# Side-chain swaps in a nanobody against an ANTAR domain protein

A histidine sits at the end of a helix in an ANTAR domain-containing protein from Arthrobacter, just after a glutamate and an arginine. Its ring can both hydrogen bond and pack against other side chains. This protein, possibly represented here by a single domain, was the target for a 125-residue nanobody.

Target sequence: MATRDDPPVPGRDDPAAAHALLDQQRETSRQLQAAVESRDLVGQAKGILMERHSITAEAAFALLQGQSSRRNSRLVDVAEQLIDPGPAERAETRPQRTRL

Starting nanobody: DVQLVESGGGLVQPGGSLRLSCAASGRTFDIIAMGWFRQAPGKEREFVVAIFDNGVTSDAVSLEGRFTISRDNAKNTVYLQINSLRPEDTAVYYCASTEDLLVSFIRDLDEIDYWGQGTLVTVSS

Modelled complex:
């Protein structure tokens, strides 16, 4: 008895089921990768806020959450805007409401 | 639009204290951060301290914590408490606000949406 006694894995004996399982695995992998990237961007944005304003990580995260809520935007999208290239590049793409 | 009106400036002696006020009116719900800048004679306007809508504060490290900001939400007013005043604190103090949702903007002169008229603080030598 050189092989395992477990029943066959669903989809191994059925080509259509095997393709469906592979597609599900690919989608799960994409979702996990996106989650990792999102956490990385939020971490970078927190670091920028902590450095620029001399505040704790908790305070920086609270500011990001507040911005996300006010903009009705995902936290990662707020973080990405903060990480954008220097002020000149950001000024080109950011709405500016300057008075006097 | 938002209007900012500073008050409380004046002549003080070294070692004294002063409290500045900045009252906001207009579309105050849209304000994300308020803060103070100052401009000494012959110098560029520089950041002093800010407070965000969630109560977080940020101050310029070079000012050694002598400048404290607070807020009265019921009055849409921020206060700047200046302690242990020195002659180099002599400047026009400006209230500033931003509607921009990114917190780094309140520290950047180019990112300020509204300015007050300024209030003069003179510390006698």
């Amino acid at each position: 008895m050189a092989t395992r006694d477990d029943p066959p894995v669903p989809g191994r004996d059925d080509p259509a089921a095997a393709h469906a399982l592979l597609d599900q695995q690919r989608e799960t992998s994409r979702q996990l990768q996106a989650a990792v990237e999102s956490r990385d961007l939020v971490g970078q944005a927190k670091g920028i806020l902590m450095e620029r304003h001399s505040i704790t990580a908790e305070a920086a995260f609270a500011l990001l959450q507040g911005q996300s809520s006010r903009r009705n935007s995902r936290l990662v999208d707020v973080a990405e805007q903060l990480i954008d290239p220097g002020p000149a590049e950001r000024a080109e793409t950011r709405p500016q409401r300057t008075r006097l | 639009d938002v209007q900012l009106v500073e008050s409380g400036g004046g002549l003080v002696q070294p070692g004294g204290s002063l409290r500045l006020s900045c009252a906001a009116s207009g579309r105050t719900f849209d304000i994300i951060a308020m803060g103070w800048f100052r401009q000494a004679p012959g110098k560029e306007r520089e950041f002093v301290v800010a407070i965000f809508d969630n109560g977080v504060t940020s101050d310029a490290v070079s000012l050694e914590g002598r400048f404290t900001i607070s807020r009265d939400n019921a009055k849409n007013t921020v206060y700047l408490q200046i302690n242990s005043l020195r002659p180099e604190d002599t400047a026009v103090y400006y209230c500033a606000s931003t509607e921009d949702l990114l917190v780094s903007f309140i520290r950047d002169l180019d990112e300020i949406d509204y300015w007050g008229q300024g209030t003069l603080v003179t510390v006698s030598s």

All structures and binding outcomes below were estimated by computation, and none was measured. Each candidate was built from, and compared with, the best design so far, called the working design. Numbering runs sequentially along each chain rather than by an antibody scheme. Swapped positions always belong to the binder, and the residues they contact belong to the target.

## Candidate 1: F to S at position 29, T to L at position 57

F29 in CDR1 and T57 in CDR2 had no assignable contacts, because the starting nanobody could not be placed reliably. With both swaps, the modelled interface improved greatly, and the candidate became the working design. S29 only grazed target R70, and L57 only grazed I55. Such faint contacts did not explain the gain.

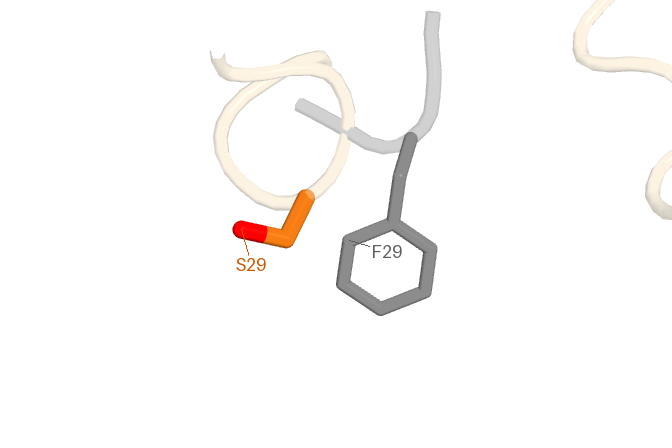
F to S at position 29, with the old side chain gray and the new one orange; target residues, blue in close-ups, are too distant to appear. Only one of the repeated predictions is pictured each time, with dashes for its possible hydrogen bonds; some don't hold up in repeat predictions, and the text doesn't count them.

## Candidate 2: L to I at position 102, R to L at position 107

In CDR3, L102 packed against target L82 and hydrogen bonded through its backbone to R52. R107, though near the like-charged R52, formed a salt bridge with E51 and a hydrogen bond to its backbone. The pair was predicted to be strongly deleterious and was dropped. No reliable pose remained, plausibly because leucine could not replace arginine's polar bonds.

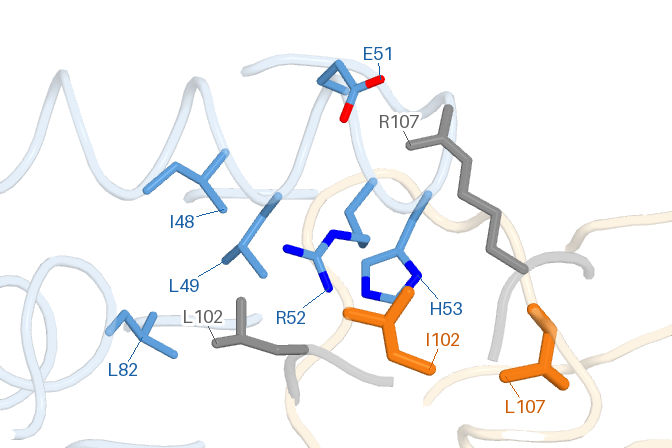
The swaps at 102 and 107, overlaid on the earlier pose near target E51, R52 and L82.

## Candidate 3: I to F at position 32, S to K at position 104

I32 in CDR1 rested against target R70, and S104 in CDR3 against R52. The modelled interface deteriorated sharply, leaving no dependable pose, and both swaps were discarded. Phenylalanine may have been too bulky, or lysine may have been repelled by R52.

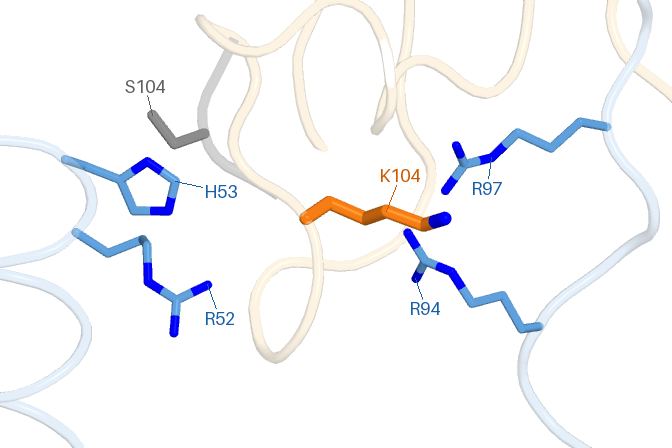
S to K at position 104, overlaid on the earlier pose near target R52 and H53.

## Candidate 4: I to F at position 32, E to D at position 111

The same swap beside target R70 was now paired with one at E111, a CDR3 residue that packed against R94 and R97 and formed a salt bridge with R94. The prediction was strongly deleterious, so the working design stood. Again the binder could not be placed. The recurrence cast suspicion on F32, although the shorter aspartate might also have fallen short of R94.

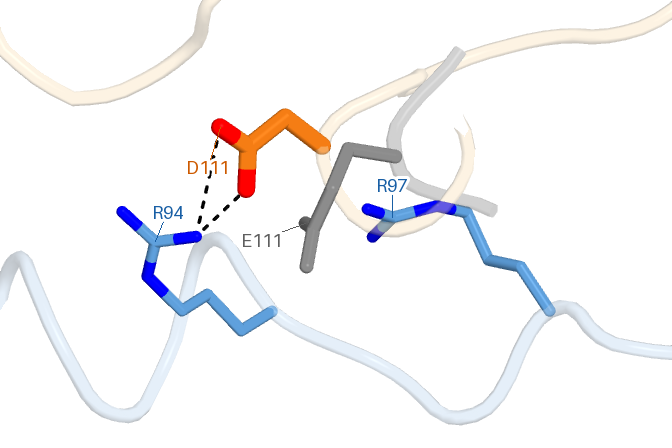
E to D at position 111, with target R94 and R97.

## Candidate 5: D to K at position 110, I to M at position 112

Neither D110 nor I112, both in CDR3, touched the target consistently. Nevertheless, the modelled interface deteriorated severely, and the candidate was rejected. Contacts did not explain the loss of a reliable pose; reversing a charge near an arginine-rich surface, or disturbing the loop's shape, may have contributed.

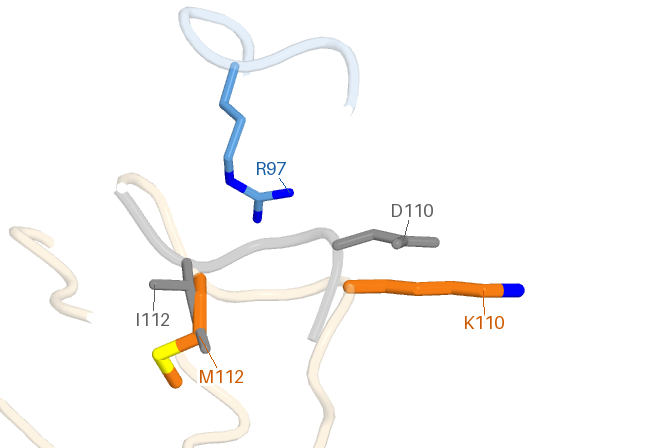
The swaps at 110 and 112, with target R97.

## Candidate 6: F to W at position 52, L to I at position 102

Binder F52 in CDR2 lay against target H53 and L63, while L102 contacted R52 and L82. This combination was predicted to be neutral and was not adopted. W52 kept both partners, and I102 packed against R52 and L82 without the backbone hydrogen bond. The apparent tolerance of isoleucine pointed toward the loss of binder R107 as the problem in candidate 2.

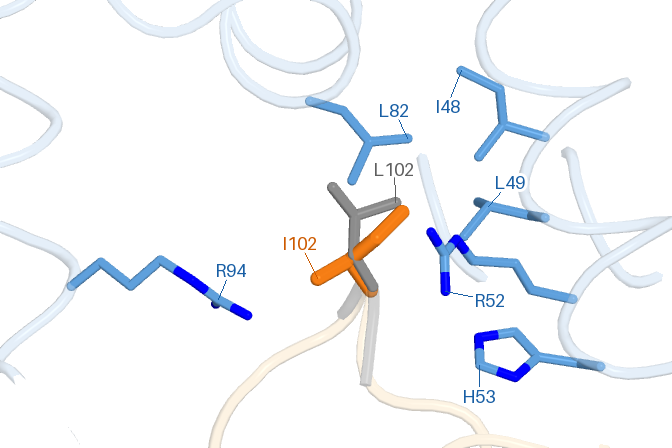
L to I at position 102, with target I48, L49, R52 and L82.

## Candidate 7: I to V at position 32, A to K at position 33

Within CDR1, I32 leaned on target R70, and A33 had no steady partner. The modelled interface improved, giving a new working design. V32 brushed Q67 and R70, and K33 brushed H53. Elsewhere, binder D113 gained a salt bridge with R94, while binder L101 and S104 lost packing against L49 and R52, respectively. The benefit may have come from a small readjustment across the interface.

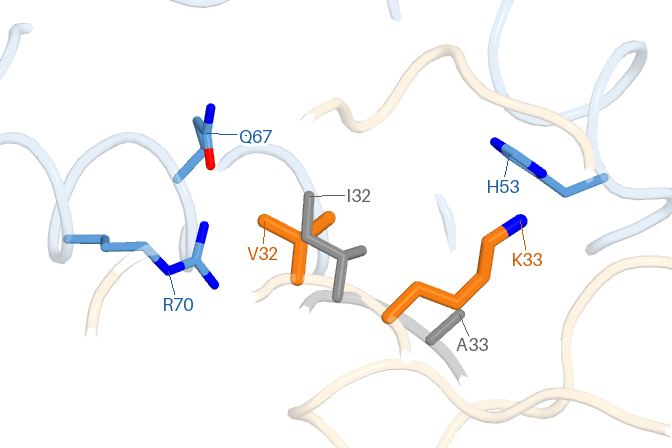
The swaps at 32 and 33, with target H53, Q67 and R70.

## Candidate 8: D to S at position 59, L to F at position 101

Binder D59 in CDR2 shared a backbone-to-backbone hydrogen bond with target H53. L101 in CDR3 bonded to H53 through its backbone and packed against L63, Q67 and L82. The swaps were predicted to be deleterious and were set aside. S59 had no steady contact, and F101 traded L63 for L49. New backbone bonds from binder S29 and I31 to R70, and packing of binder V56 on L63, apparently did not compensate.

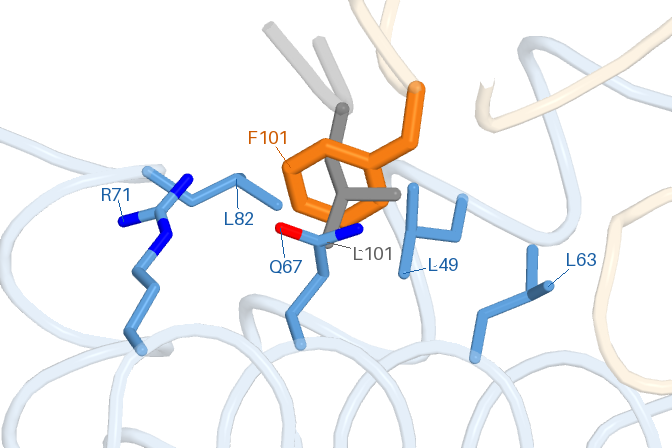
L to F at position 101, with target L49, L63, Q67 and L82.

## Candidate 9: S to F at position 29, L to I at position 101

S29 barely reached target R70, whereas L101 engaged H53, L63, Q67 and L82. The modelled interface was essentially unchanged, as was the working design. The restored F29 packed against R70, and I101 exchanged L63 for L49, while binder E111 lost a backbone bond to R94 and D113 lost its salt bridge there. Gains and losses may have balanced, and serine seemed dispensable at 29.

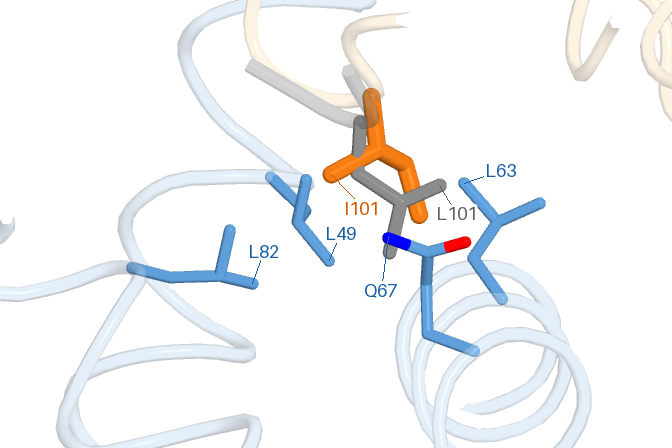
L to I at position 101, with target L49, L63, Q67 and L82.

## Candidate 10: K to R at position 33, D to S at position 53

K33 lightly touched target H53, and binder D53 in CDR2 formed a salt bridge with R70. A large deterioration of the modelled interface ruled this candidate out. The pose shifted: S53 now packed against and hydrogen bonded to H53, and R33 had no steady partner. Binder D59 lost its bond to H53, and E111 and D113 lost theirs to R94. The salt bridge to R70 may have helped fix the binder's orientation.

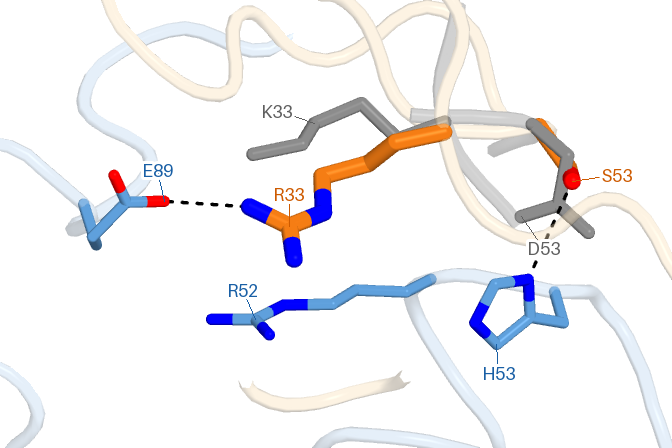
The swaps at 33 and 53, with the old binder overlaid on the new pose near target R52, H53 and E89.

## Candidate 11: V to L at position 56, S to Q at position 58

In CDR2, V56 packed against target A59, and S58 hydrogen bonded to H53. The predicted effect was neutral, so neither swap was kept. L56 reached I55 as well as A59, and Q58 bonded to the backbone of H53. Binder Y114 gained packing on P95, while binder D59 lost its H53 bond. This stretch appeared to accommodate somewhat larger side chains.

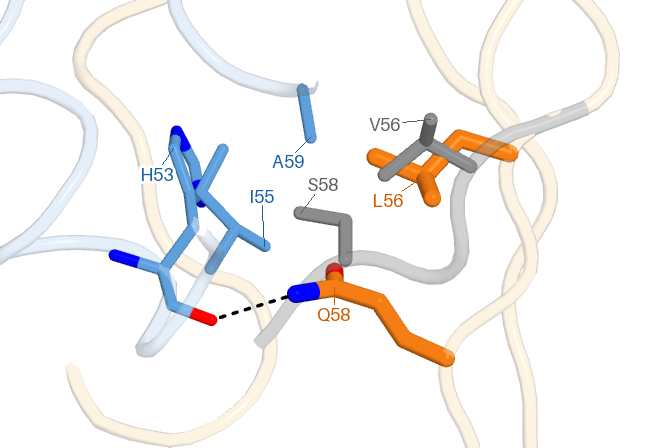
The swaps at 56 and 58, with target H53, I55 and A59.

## Candidate 12: F to D at position 52, S to E at position 104

Binder F52 covered target H53 and L63, and S104 now only skimmed R52 and H53. The two acids were predicted to be highly deleterious and were abandoned. No trustworthy pose emerged. Replacing an aromatic ring with a small charged group beside L63 was a likely cause, though E104 could have contributed.

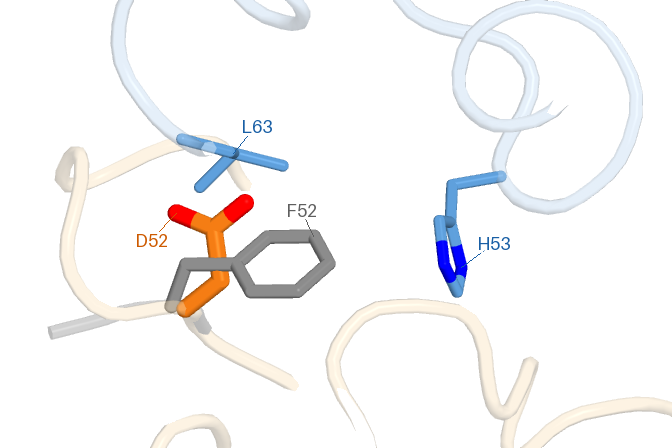
F to D at position 52, overlaid on the earlier pose with target H53 and L63.

## Candidate 13: L to Y at position 102, I to R at position 106

In CDR3, L102 contacted target L82 and bonded through its backbone to R52, while I106 had no steady partner. The pair was predicted to be beneficial and entered the working design. Y102 packed against I48, R52, L82 and R90, kept the backbone bond and added another hydrogen bond to R52. Binder D59 gained packing on H53 and D113 a backbone bond to R97, although binder L101 left L82. Because R106 made no steady contact, the likelier contributor was tyrosine, whose broad ring and hydroxyl suit a mixed nonpolar and polar surface.

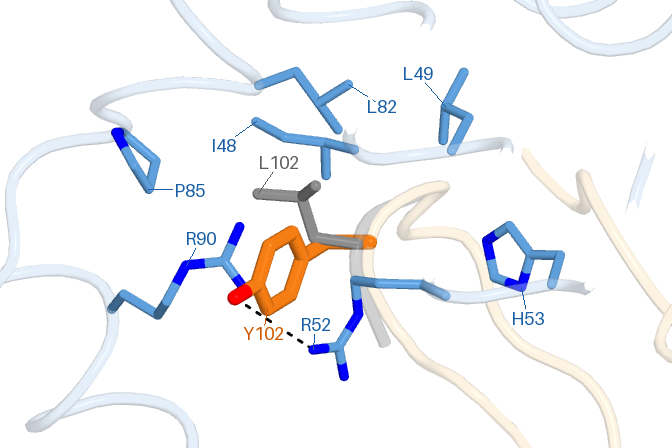
L to Y at position 102, with target I48, R52, L82 and R90.

## Candidate 14: L to I at position 101, D to E at position 113

L101 packed against target L63 and Q67 and bonded to H53; D113, also in CDR3, made a backbone hydrogen bond to R97. The modelled interface held about level, and the candidate was not retained. I101 added L49 and L82, but E113 had no steady contact and binder D59 stopped packing on H53. The extra packing may have offset those losses.

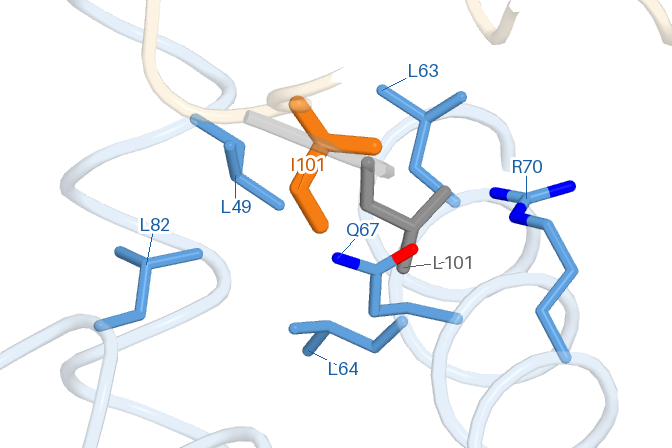
L to I at position 101, with target L49, L63, Q67 and L82.

## Candidate 15: D to Q at position 30, F to L at position 52

D30 in CDR1 grazed target R70, and binder F52 packed against H53 and L63. Here the modelled interface deteriorated, and the working design remained. Q30 still grazed R70, while L52 kept L63 but traded H53 for I55. Binder K33 and S58 gained contacts with H53, and S104 with R52, but binder Y102 lost a hydrogen bond to R52 and D113 its bond to R97. Together with the tryptophan and aspartate variants, this suggested a preference for an aromatic ring beside the histidine.

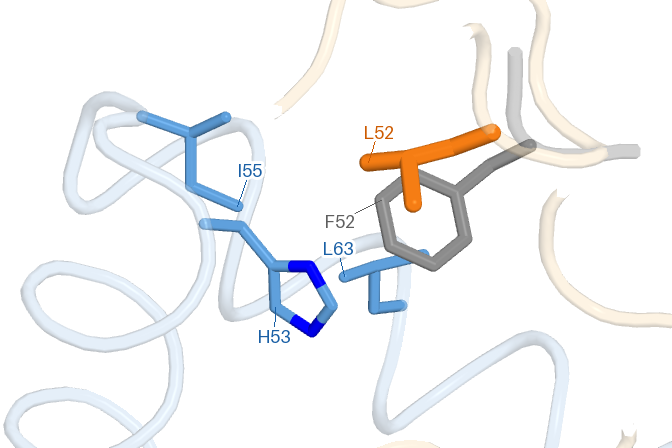
F to L at position 52, with target H53, I55 and L63.

## Candidate 16: D to N at position 100, D to N at position 108

These CDR3 aspartates formed salt bridges, D100 with target R90 and D108 with R52, and D100 also packed against R94. Converting both to amides was predicted to be deleterious, and the aspartates stayed. Neither asparagine held a steady contact, and binder D59 lost packing on H53 and D113 its bond to R97. Since asparagine nearly matches aspartate in shape, charge probably mattered at one or both positions.

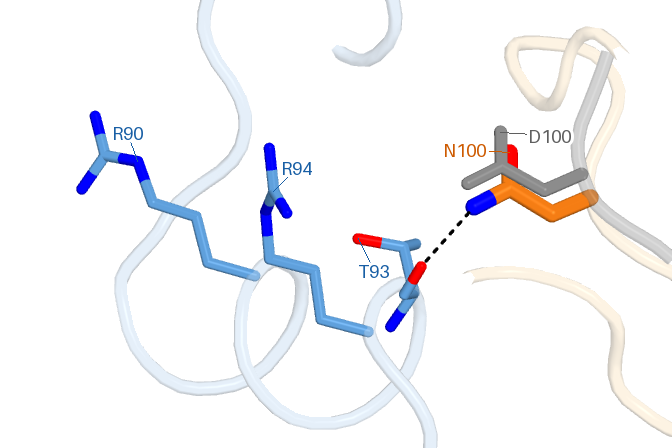
D to N at position 100, with target R90, T93 and R94.

## Candidate 17: V to R at position 56, D to E at position 100

V56 rested on target A59, while D100 engaged R90 and R94. The modelled interface deteriorated, and the swaps were not carried forward. R56 kept A59 and gained a salt bridge with E58, but E100 merely brushed R71 and T93. Binder D59 and D113 lost the same contacts as in the preceding candidate. Position 100 seemed to need aspartate's length as well as its charge.

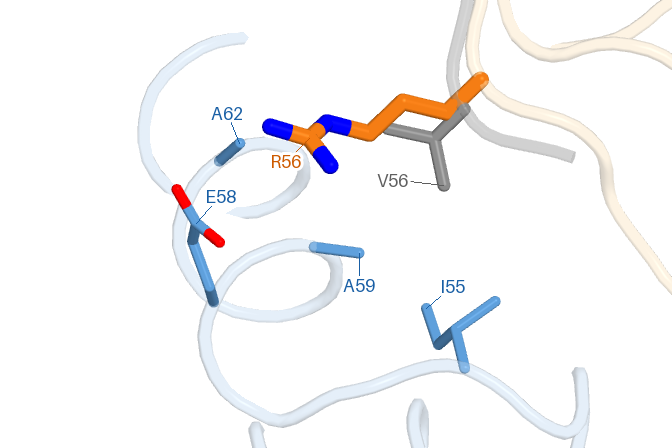
V to R at position 56, with target I55, E58, A59 and A62.

## The final design and the target's preferences

Candidate 13 was the best overall, carrying S29, V32, K33, L57, Y102 and R106. Its modelled interface was far better than that of the starting nanobody, though predicted with only moderate confidence.

Final nanobody: DVQLVESGGGLVQPGGSLRLSCAASGRTSDIVKMGWFRQAPGKEREFVVAIFDNGVLSDAVSLEGRFTISRDNAKNTVYLQINSLRPEDTAVYYCASTEDLYVSFRRDLDEIDYWGQGTLVTVSS

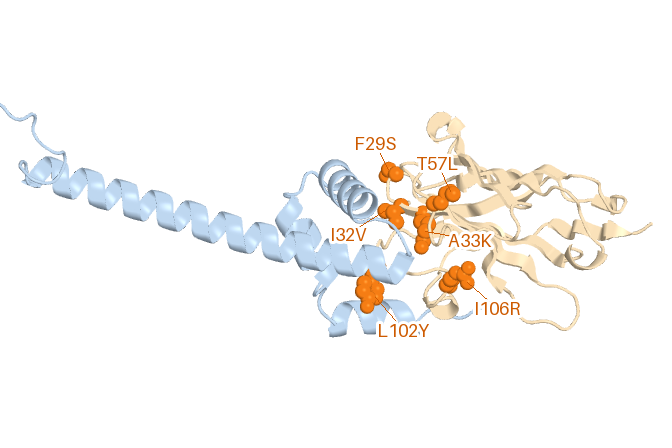
The final complex, with the target pale blue, the binder pale orange and side chains differing from the start as orange spheres.

Because swaps came in pairs, preferences at single positions remain inferences. The predictions favored a binder that surrounded target H53, with an aromatic ring at position 52, leucine or isoleucine at 101, and hydrogen bonds from K33 and the backbones of D59 and L101. Tyrosine at binder position 102 suited the surface formed by target I48, R52, L82 and R90.

Around this core, the predictions favored acids facing target arginines: binder D53 with R70, D100 with R90, D108 with R52 and E111 with R94. Binder R107 supplied the opposite charge for target E51. They disfavored candidates that removed these charges or altered the reach of the acids at 100 and 111, as well as those with phenylalanine at binder position 32, a nonaromatic residue at 52, a charge at 104 or lysine at 110.